The site on this target, an RAQPRD-family integrative conjugative element protein from Shewanella, posed a problem of mixed chemistry. Along one helical stretch, methionine, valine and alanine lay among arginines and glutamate, so a binder had to cover nonpolar surface while accommodating charges of both signs. The structures and binding effects described here were all computed, not measured.

Target sequence: MKITKLFAIGLLLVSSATQAADATRERMGLEVMRTQVSKLLEQAQTIKMHSDSNAKVQFNYSIVERQLKQLESDIDAYLNAPLTPRPVPVF

Starting 80-residue minibinder: SEAAREQRRNQAKLLAGAREMVSLVRSGKDTEASVKAVVRRMVSIARDAGSETLMSIVKDFAEFNKGNPLISSIFARELA

Computed backbone of the complex, before any changes:
Amino acid sequence: MKITKLFAIGLLLVSSATQAADATRERMGLEVMRTQVSKLLEQAQTIKMHSDSNAKVQFNYSIVERQLKQLESDIDAYLNAPLTPRPVPVF
Amino acid sequence: SEAAREQRRNQAKLLAGAREMVSLVRSGKDTEASVKAVVRRMVSIARDAGSETLMSIVKDFAEFNKGNPLISSIFARELA
């Protein structure tokens, strides 16, 4: 194998390892973010228990709960999806 | 290559550690002992491999958890 081909193979291996590490960081961050969203949902439900249904102005807990559940679901869908194909550079 | 496969295995182990930590928090089982065990395992994976990349991943995970004082303080101690 020519020296030029060895150098090119080395660059591809380093690039691949860097992309794998970035994917791992992203998944770790999304796992933590999903947990934070779940805690916000629990907090909203707890705060809702103190709401006054006879008040003239009411906070819309139903919308907030639906949006938080949807966000958690979207994060879960990404985390449980098959691996995304690696992008090929366009020349 | 075997080196590339081992690094992917170690990254998967770090991700599994992160999932375990998240599970402890979600279940309310994030105690000094349980968090310390996960942190020590994640740090040891990176240190035993001698990998700057794996160590940077562990440090990034610590940063993601800076809103949790128990987890943050244990990472600060174990990474010192």

Helix 1 of the binder ran along the target from A20 to T35, while helix 3 faced the target's R25, M28 and V32. Each variant was made from the reference, meaning the best design so far. Substitutions always refer to the binder.

The first substitution was I57W, at a helix 3 isoleucine nestled against the target's A21, T24, R25 and M28. Computationally, the variant bound far less favorably than the starting design. It had no reliable placement on the target, probably because the space was too tight for an indole.

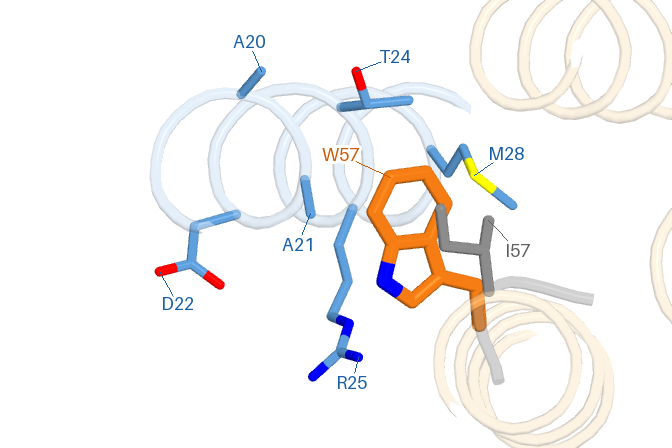
Close-up of I57W with target A21, T24, R25 and M28, the old side chain in gray, the new one in orange and target residues in blue. Dashes in these pictures mark polar contacts in a single prediction; the description keeps to bonds found in a majority of the models.

Q11L replaced a helix 1 glutamine that lay against the target's A20 and A21 and hydrogen-bonded to its T24. The predicted grip tightened, and this variant became the reference. Leucine gave up the hydrogen bond but made nonpolar contact with the same residues. A patch rich in methyl groups probably suited a hydrocarbon better than an amide, which is costly to strip of water.

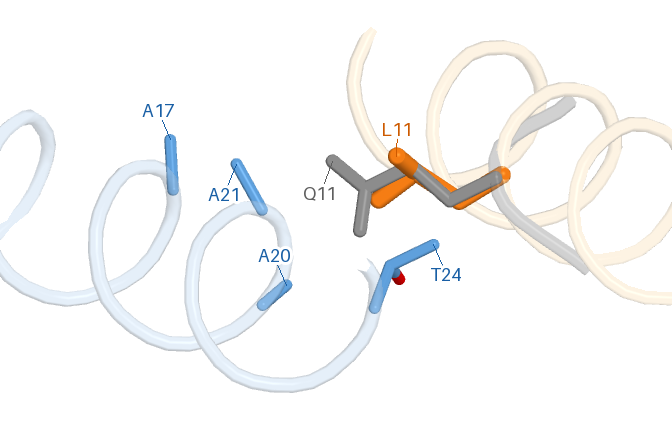
Q11L beside target A17, A20, A21 and T24.

R8N shortened a helix 1 arginine that only grazed the target's A20. In silico, affinity was essentially unaltered, and the substitution was not kept. Asparagine grazed A20 too, suggesting that the arginine had contributed little.

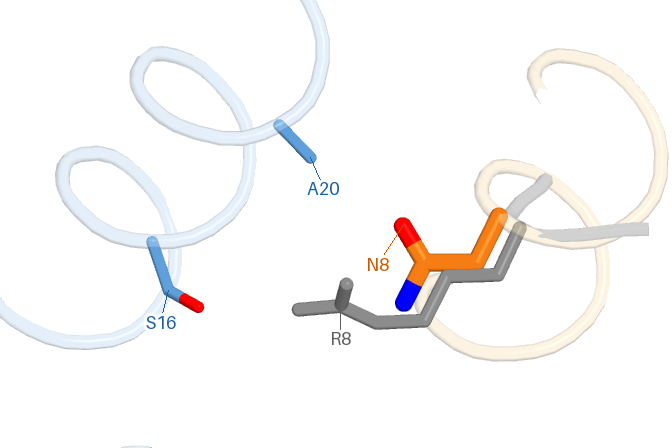
R8N with target S16 and A20.

L15F+D60E changed a leucine resting on the target's R27 and an aspartate salt-bridged to its R25. Predicted affinity stood below that of the reference. Yet phenylalanine reached the target's M28 and E31 as well as R27, and glutamate kept the salt bridge. The contacts did not explain the loss, and neither substitution could be singled out.

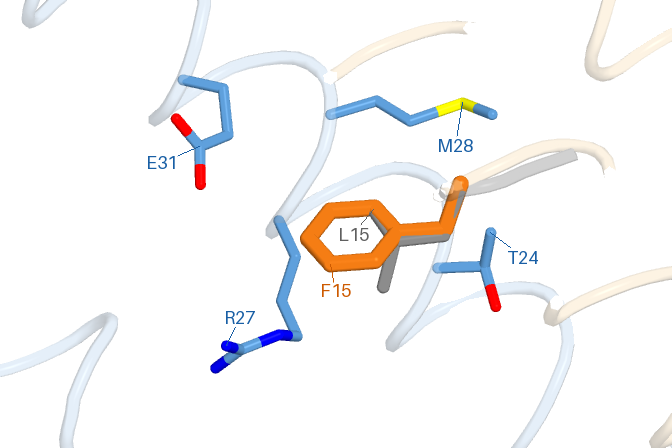
L15F with target T24, R27, M28 and E31.

R8Y returned to the arginine at the edge of the target's A20. The variant was computed to bind much less favorably than the reference. No convincing complex emerged. Since asparagine had been tolerated, the rigid ring was a likelier cause than the lost charge, although so marginal a contact hardly explained the size of the effect.

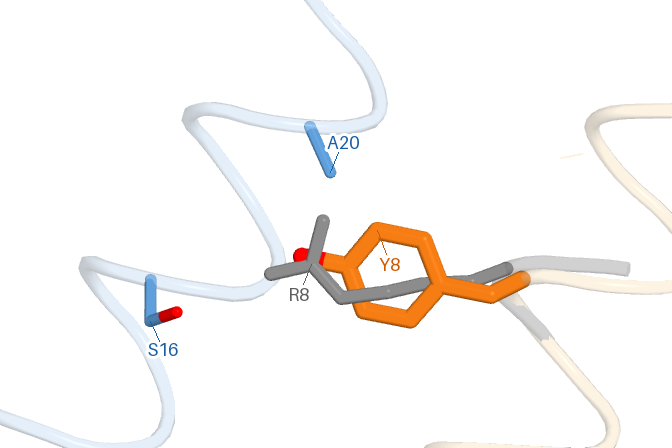
R8Y, laid onto the reference pose, with target S16 and A20.

Q7Y+F61Y altered a glutamine with no steady target contact and a helix 3 phenylalanine lying over the target's M28 and V32. The modelled grip neither tightened nor loosened, so the reference stayed. Y7 met the target's A17 and hydrogen-bonded to its backbone, while Y61 covered the same residues as before. The ring at 61 apparently still did its job, and the added contacts brought no net gain.

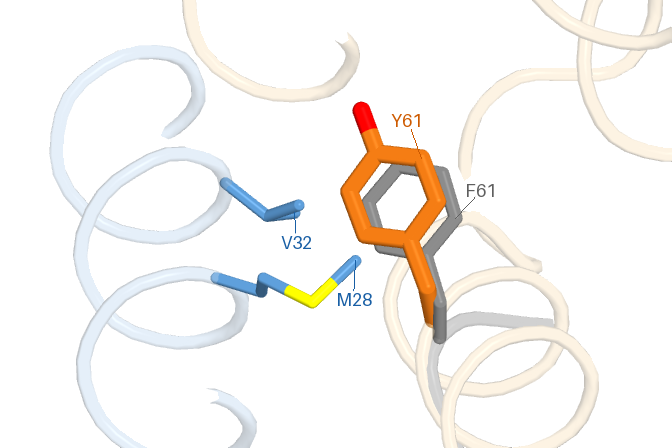
F61Y over target M28 and V32.

F64W enlarged the helix 3 ring that covered the target's M28, G29 and V32. The calculation left affinity about where it was, and phenylalanine was retained. Tryptophan held those contacts, reached the target's R25 and added a backbone hydrogen bond with its Q36, while the binder's V22 lost touch with target V32. There seemed to be room for a larger ring, perhaps because G29 has no side chain, but no reward for it.

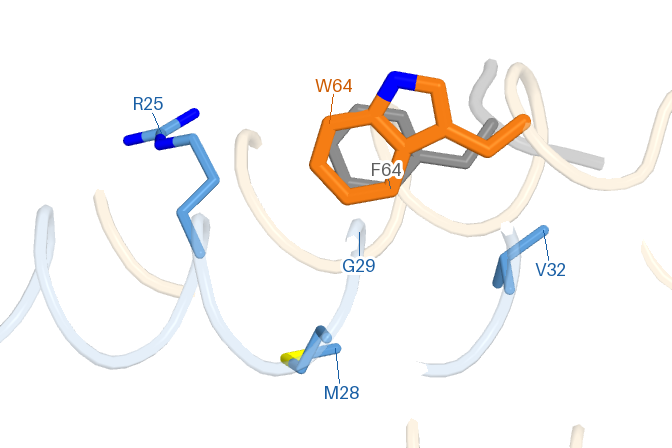
F64W with target R25, M28, G29 and V32.

E6R+V22G combined a charge reversal at a position without steady target contact and the removal of a valine touching the target's E31 and V32. Affinity was predicted to stand above that of the reference, and both substitutions were carried forward alongside Q11L. R6 still had no steady partner, and G22 merely brushed the target's T35. The binder's R26, however, gave up a salt bridge to target E72, settled against R34 and S38, and hydrogen-bonded to T35. Losing the valine may have let helix 1 reseat, but a longer-range effect of the charge at 6 could not be excluded.

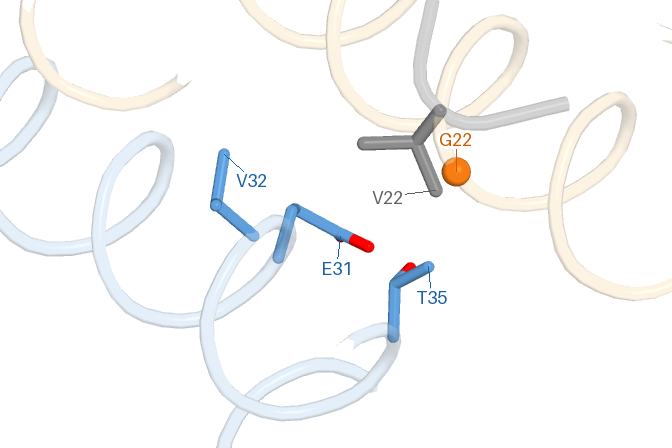
V22G with target E31, V32 and T35.

L14E+L15G removed adjacent leucines, the first just reaching the target's M28 and the second lying against its R27 and M28. Computed binding compared very unfavorably with the new reference. The binder found no dependable pose. Either change could have been responsible, since one put a charge near the methionine and the other removed nonpolar cover and probably weakened the helix.

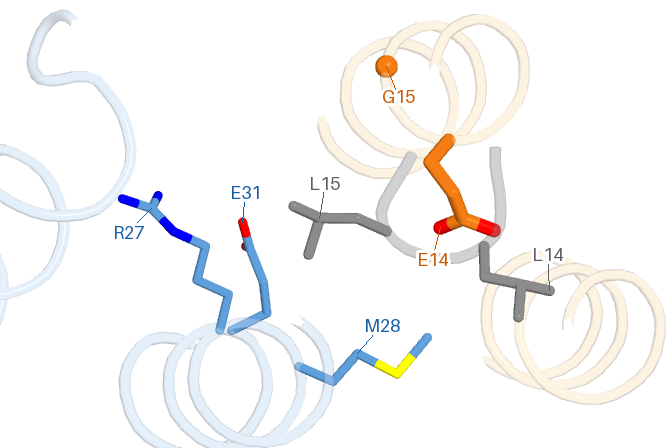
L14E+L15G, laid onto the reference pose, with target R27, M28 and E31.

S27G+F61Y paired a change at a binder serine lacking steady target contact with tyrosine in place of the ring over target M28 and V32. The predicted grip was much the same, and neither was kept. The new glycine stayed clear of the target and Y61 preserved the ring's contacts, again suggesting that a hydroxyl could be accommodated.

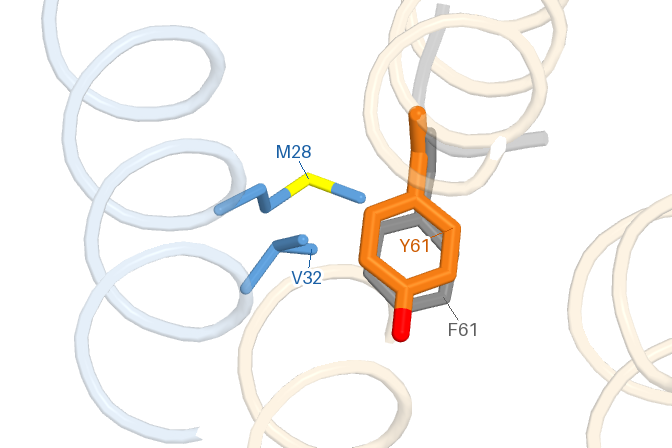
F61Y against target M28 and V32.

R8N was then tried on the current reference, where the arginine had no steady partner. In silico, it again made no real difference to affinity and was set aside. Asparagine now touched the target's P87 and hydrogen-bonded to the backbone of its V88, but these contacts near the chain's end seemed to be worth little.

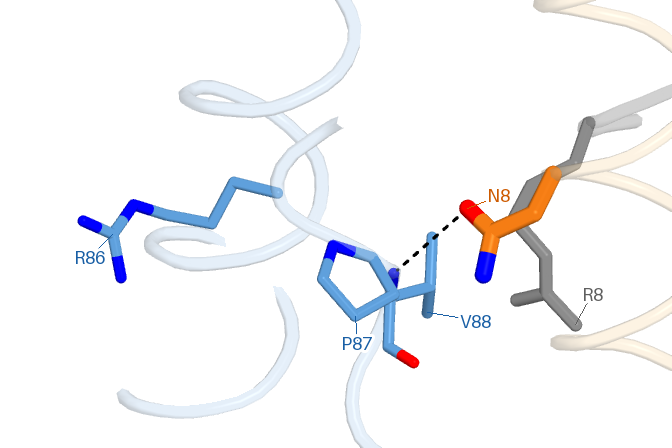
R8N with target R86, P87 and V88.

L14N changed only the leucine at the fringe of the target's M28. Predicted affinity fell far below that of the reference. The complex could no longer be placed with confidence, which so slight a contact did not explain. The leucine may have supported the binder's own fold, and asparagine is both polar and a poor helix former. Losing this leucine might also have sufficed to undo L14E+L15G.

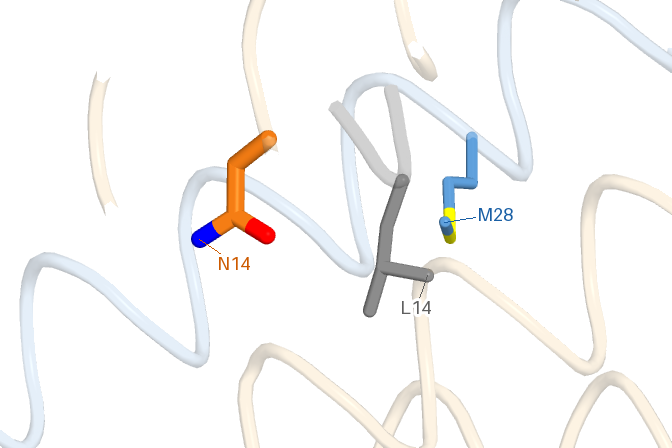
L14N, laid onto the reference pose, with target M28.

R19K+F61K exchanged the arginine salt-bridged to the target's E31 and the phenylalanine over its M28 and V32. Computationally, the variant bound far worse than the reference. No trustworthy arrangement was found. Lysine conserved the charge at 19 but brought a new one onto nonpolar surface at 61, making F61K the likelier cause, though it was not tested alone.

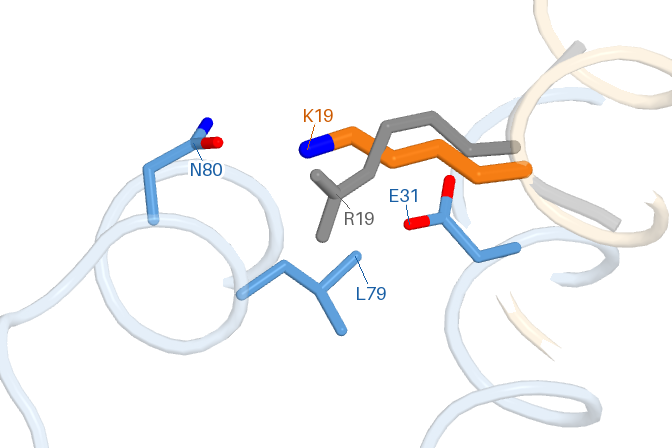
R19K, laid onto the reference pose, with target E31, L79 and N80.

R26K+F61Y altered the arginine lying along the target's R34, T35 and S38, together with the ring on its M28 and V32. The modelled grip held steady, and the reference was unchanged. K26 lost the hydrogen bond to T35, kept contact with S38 and formed a salt bridge with target E72, while Y61 behaved as before. One polar interaction may simply have replaced another.

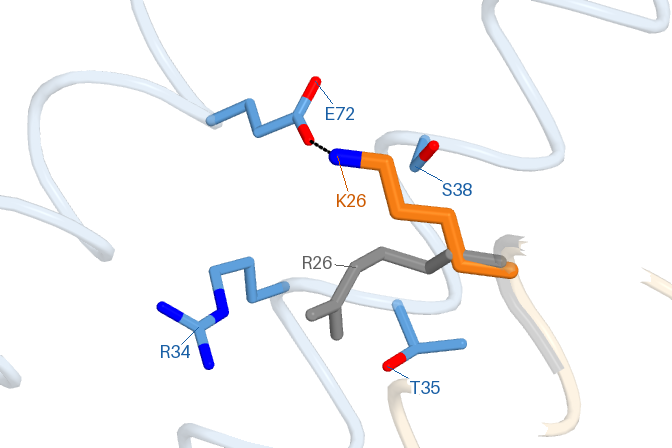
R26K with target R34, T35, S38 and E72.

R19L+V25I replaced the arginine paired with the target's E31 and a binder valine touching its T35. The calculation indicated no clear change in affinity, so the pair was not adopted. L19 still lay against E31, and I25 extended to the target's K39. The salt bridge from 19 was thus dispensable here, possibly because the binder's R26 took over the pairing with E31.

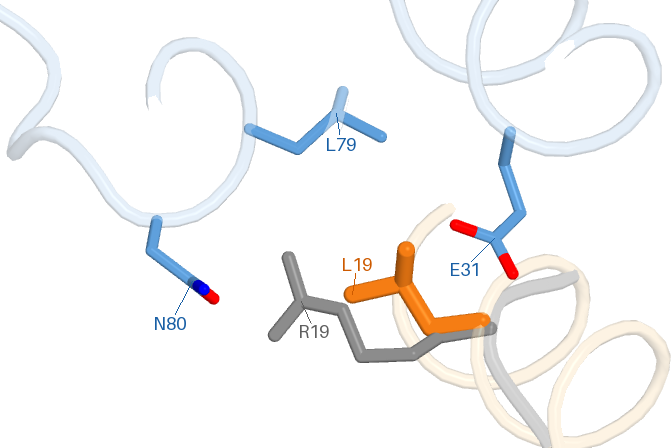
R19L with target E31, L79 and N80.

L11G+A18H changed the leucine on the target's A20 and T24 and the alanine against its M28. Expected affinity stood well below that of the reference, a large loss. The variant had no well-defined pose. Glycine removed a side chain already shown to be favorable, and histidine probably crowded the methionine, but their effects could not be separated.

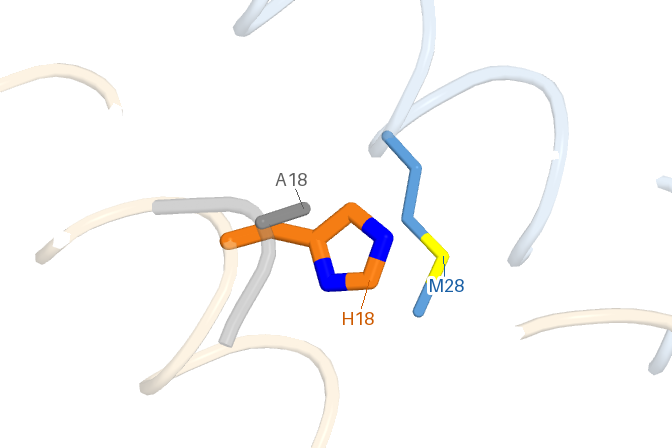
A18H with target M28.

S56W+F64Q replaced a serine hydrogen-bonded to the target's R25 and the ring over its M28, G29 and V32. Computed binding was much poorer than that of the reference. The binder's position became uncertain. A bulky indole in place of a small polar partner and an amide in place of an aromatic cover were both plausible causes.

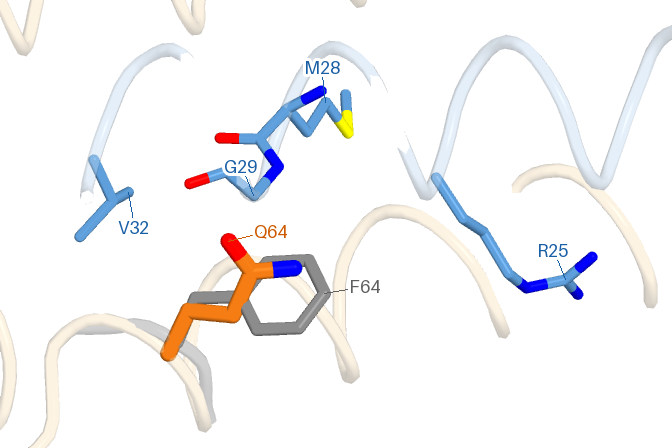
F64Q, laid onto the reference pose, with target R25, M28, G29 and V32.

V25H+R26T changed the binder valine on the target's T35 and the neighboring arginine spanning its R34, T35 and S38. The predicted grip loosened, and the pair was discarded. H25 touched T35 and the target's K39, whereas T26 reached only T35, without a hydrogen bond. Since lysine had been tolerated at 26, lost length or charge may have mattered, though the histidine could have contributed.

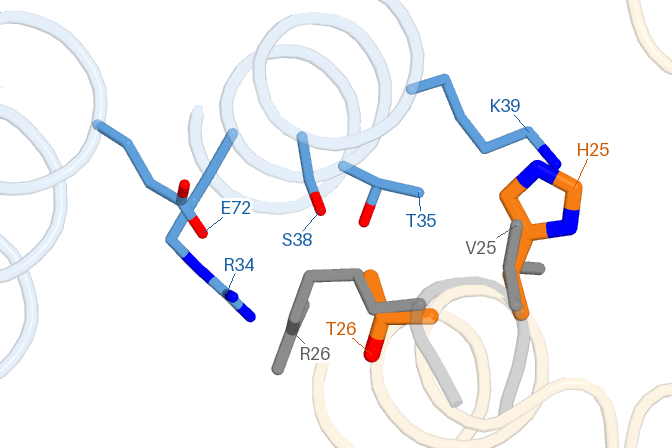
V25H+R26T with target R34, T35, S38, K39 and E72.

D60N+F64Y neutralized the aspartate paired with the target's R25 and added a hydroxyl to the ring over its M28, G29 and V32. In silico, affinity dropped steeply. No credible complex remained. Position 64 had accepted tryptophan, which cast suspicion on the lost salt bridge, but a poorly placed tyrosine hydroxyl was also possible.

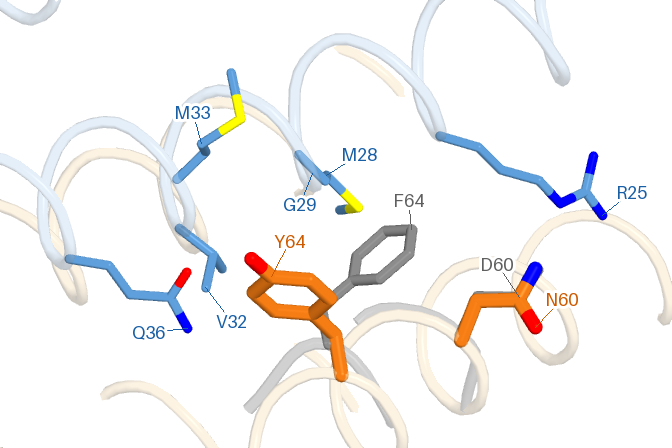
D60N+F64Y, laid onto the reference pose, with target R25, M28, G29, V32, M33 and Q36.

The best design overall was therefore E6R+Q11L+V22G, with a confidently modelled interface and predicted binding far better than at the start.

Final sequence: SEAARRQRRNLAKLLAGAREMGSLVRSGKDTEASVKAVVRRMVSIARDAGSETLMSIVKDFAEFNKGNPLISSIFARELA

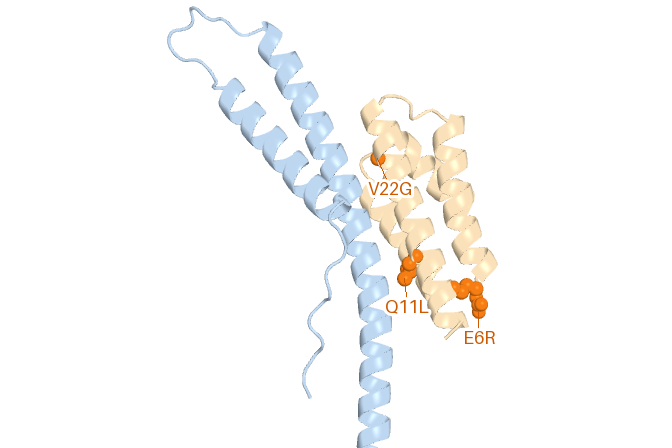
The whole final complex, with the target in pale blue, the binder in pale orange and the side chains that differ from the start as orange spheres.

Taken together, the predictions favored nonpolar cover of the target's M28 and V32, with polar partners along the edges. On binder helix 3, that meant isoleucine at 57 and aromatic rings at 61 and 64, where tyrosine and tryptophan, respectively, were tolerated without gain. S56 and D60 supplied a hydrogen bond and a negative charge for the target's R25, although neither was tested alone. On helix 1, the predictions favored leucine at 11 against the target's A20 and T24, leucines at 14 and 15, and a small residue at 18. Glycine at 22 together with arginine at 6 helped, and a long basic side chain suited 26, while the charge at 19 appeared replaceable.

The clearest things to avoid were tryptophan at 57, tyrosine at 8 and asparagine at 14. Paired substitutions also argued, less directly, against glycine at 11 or 15, bulk at 18 or 56, lysine at 61, glutamine at 64 and loss of the charge at 60. Extra contacts around the periphery did not by themselves improve predicted binding.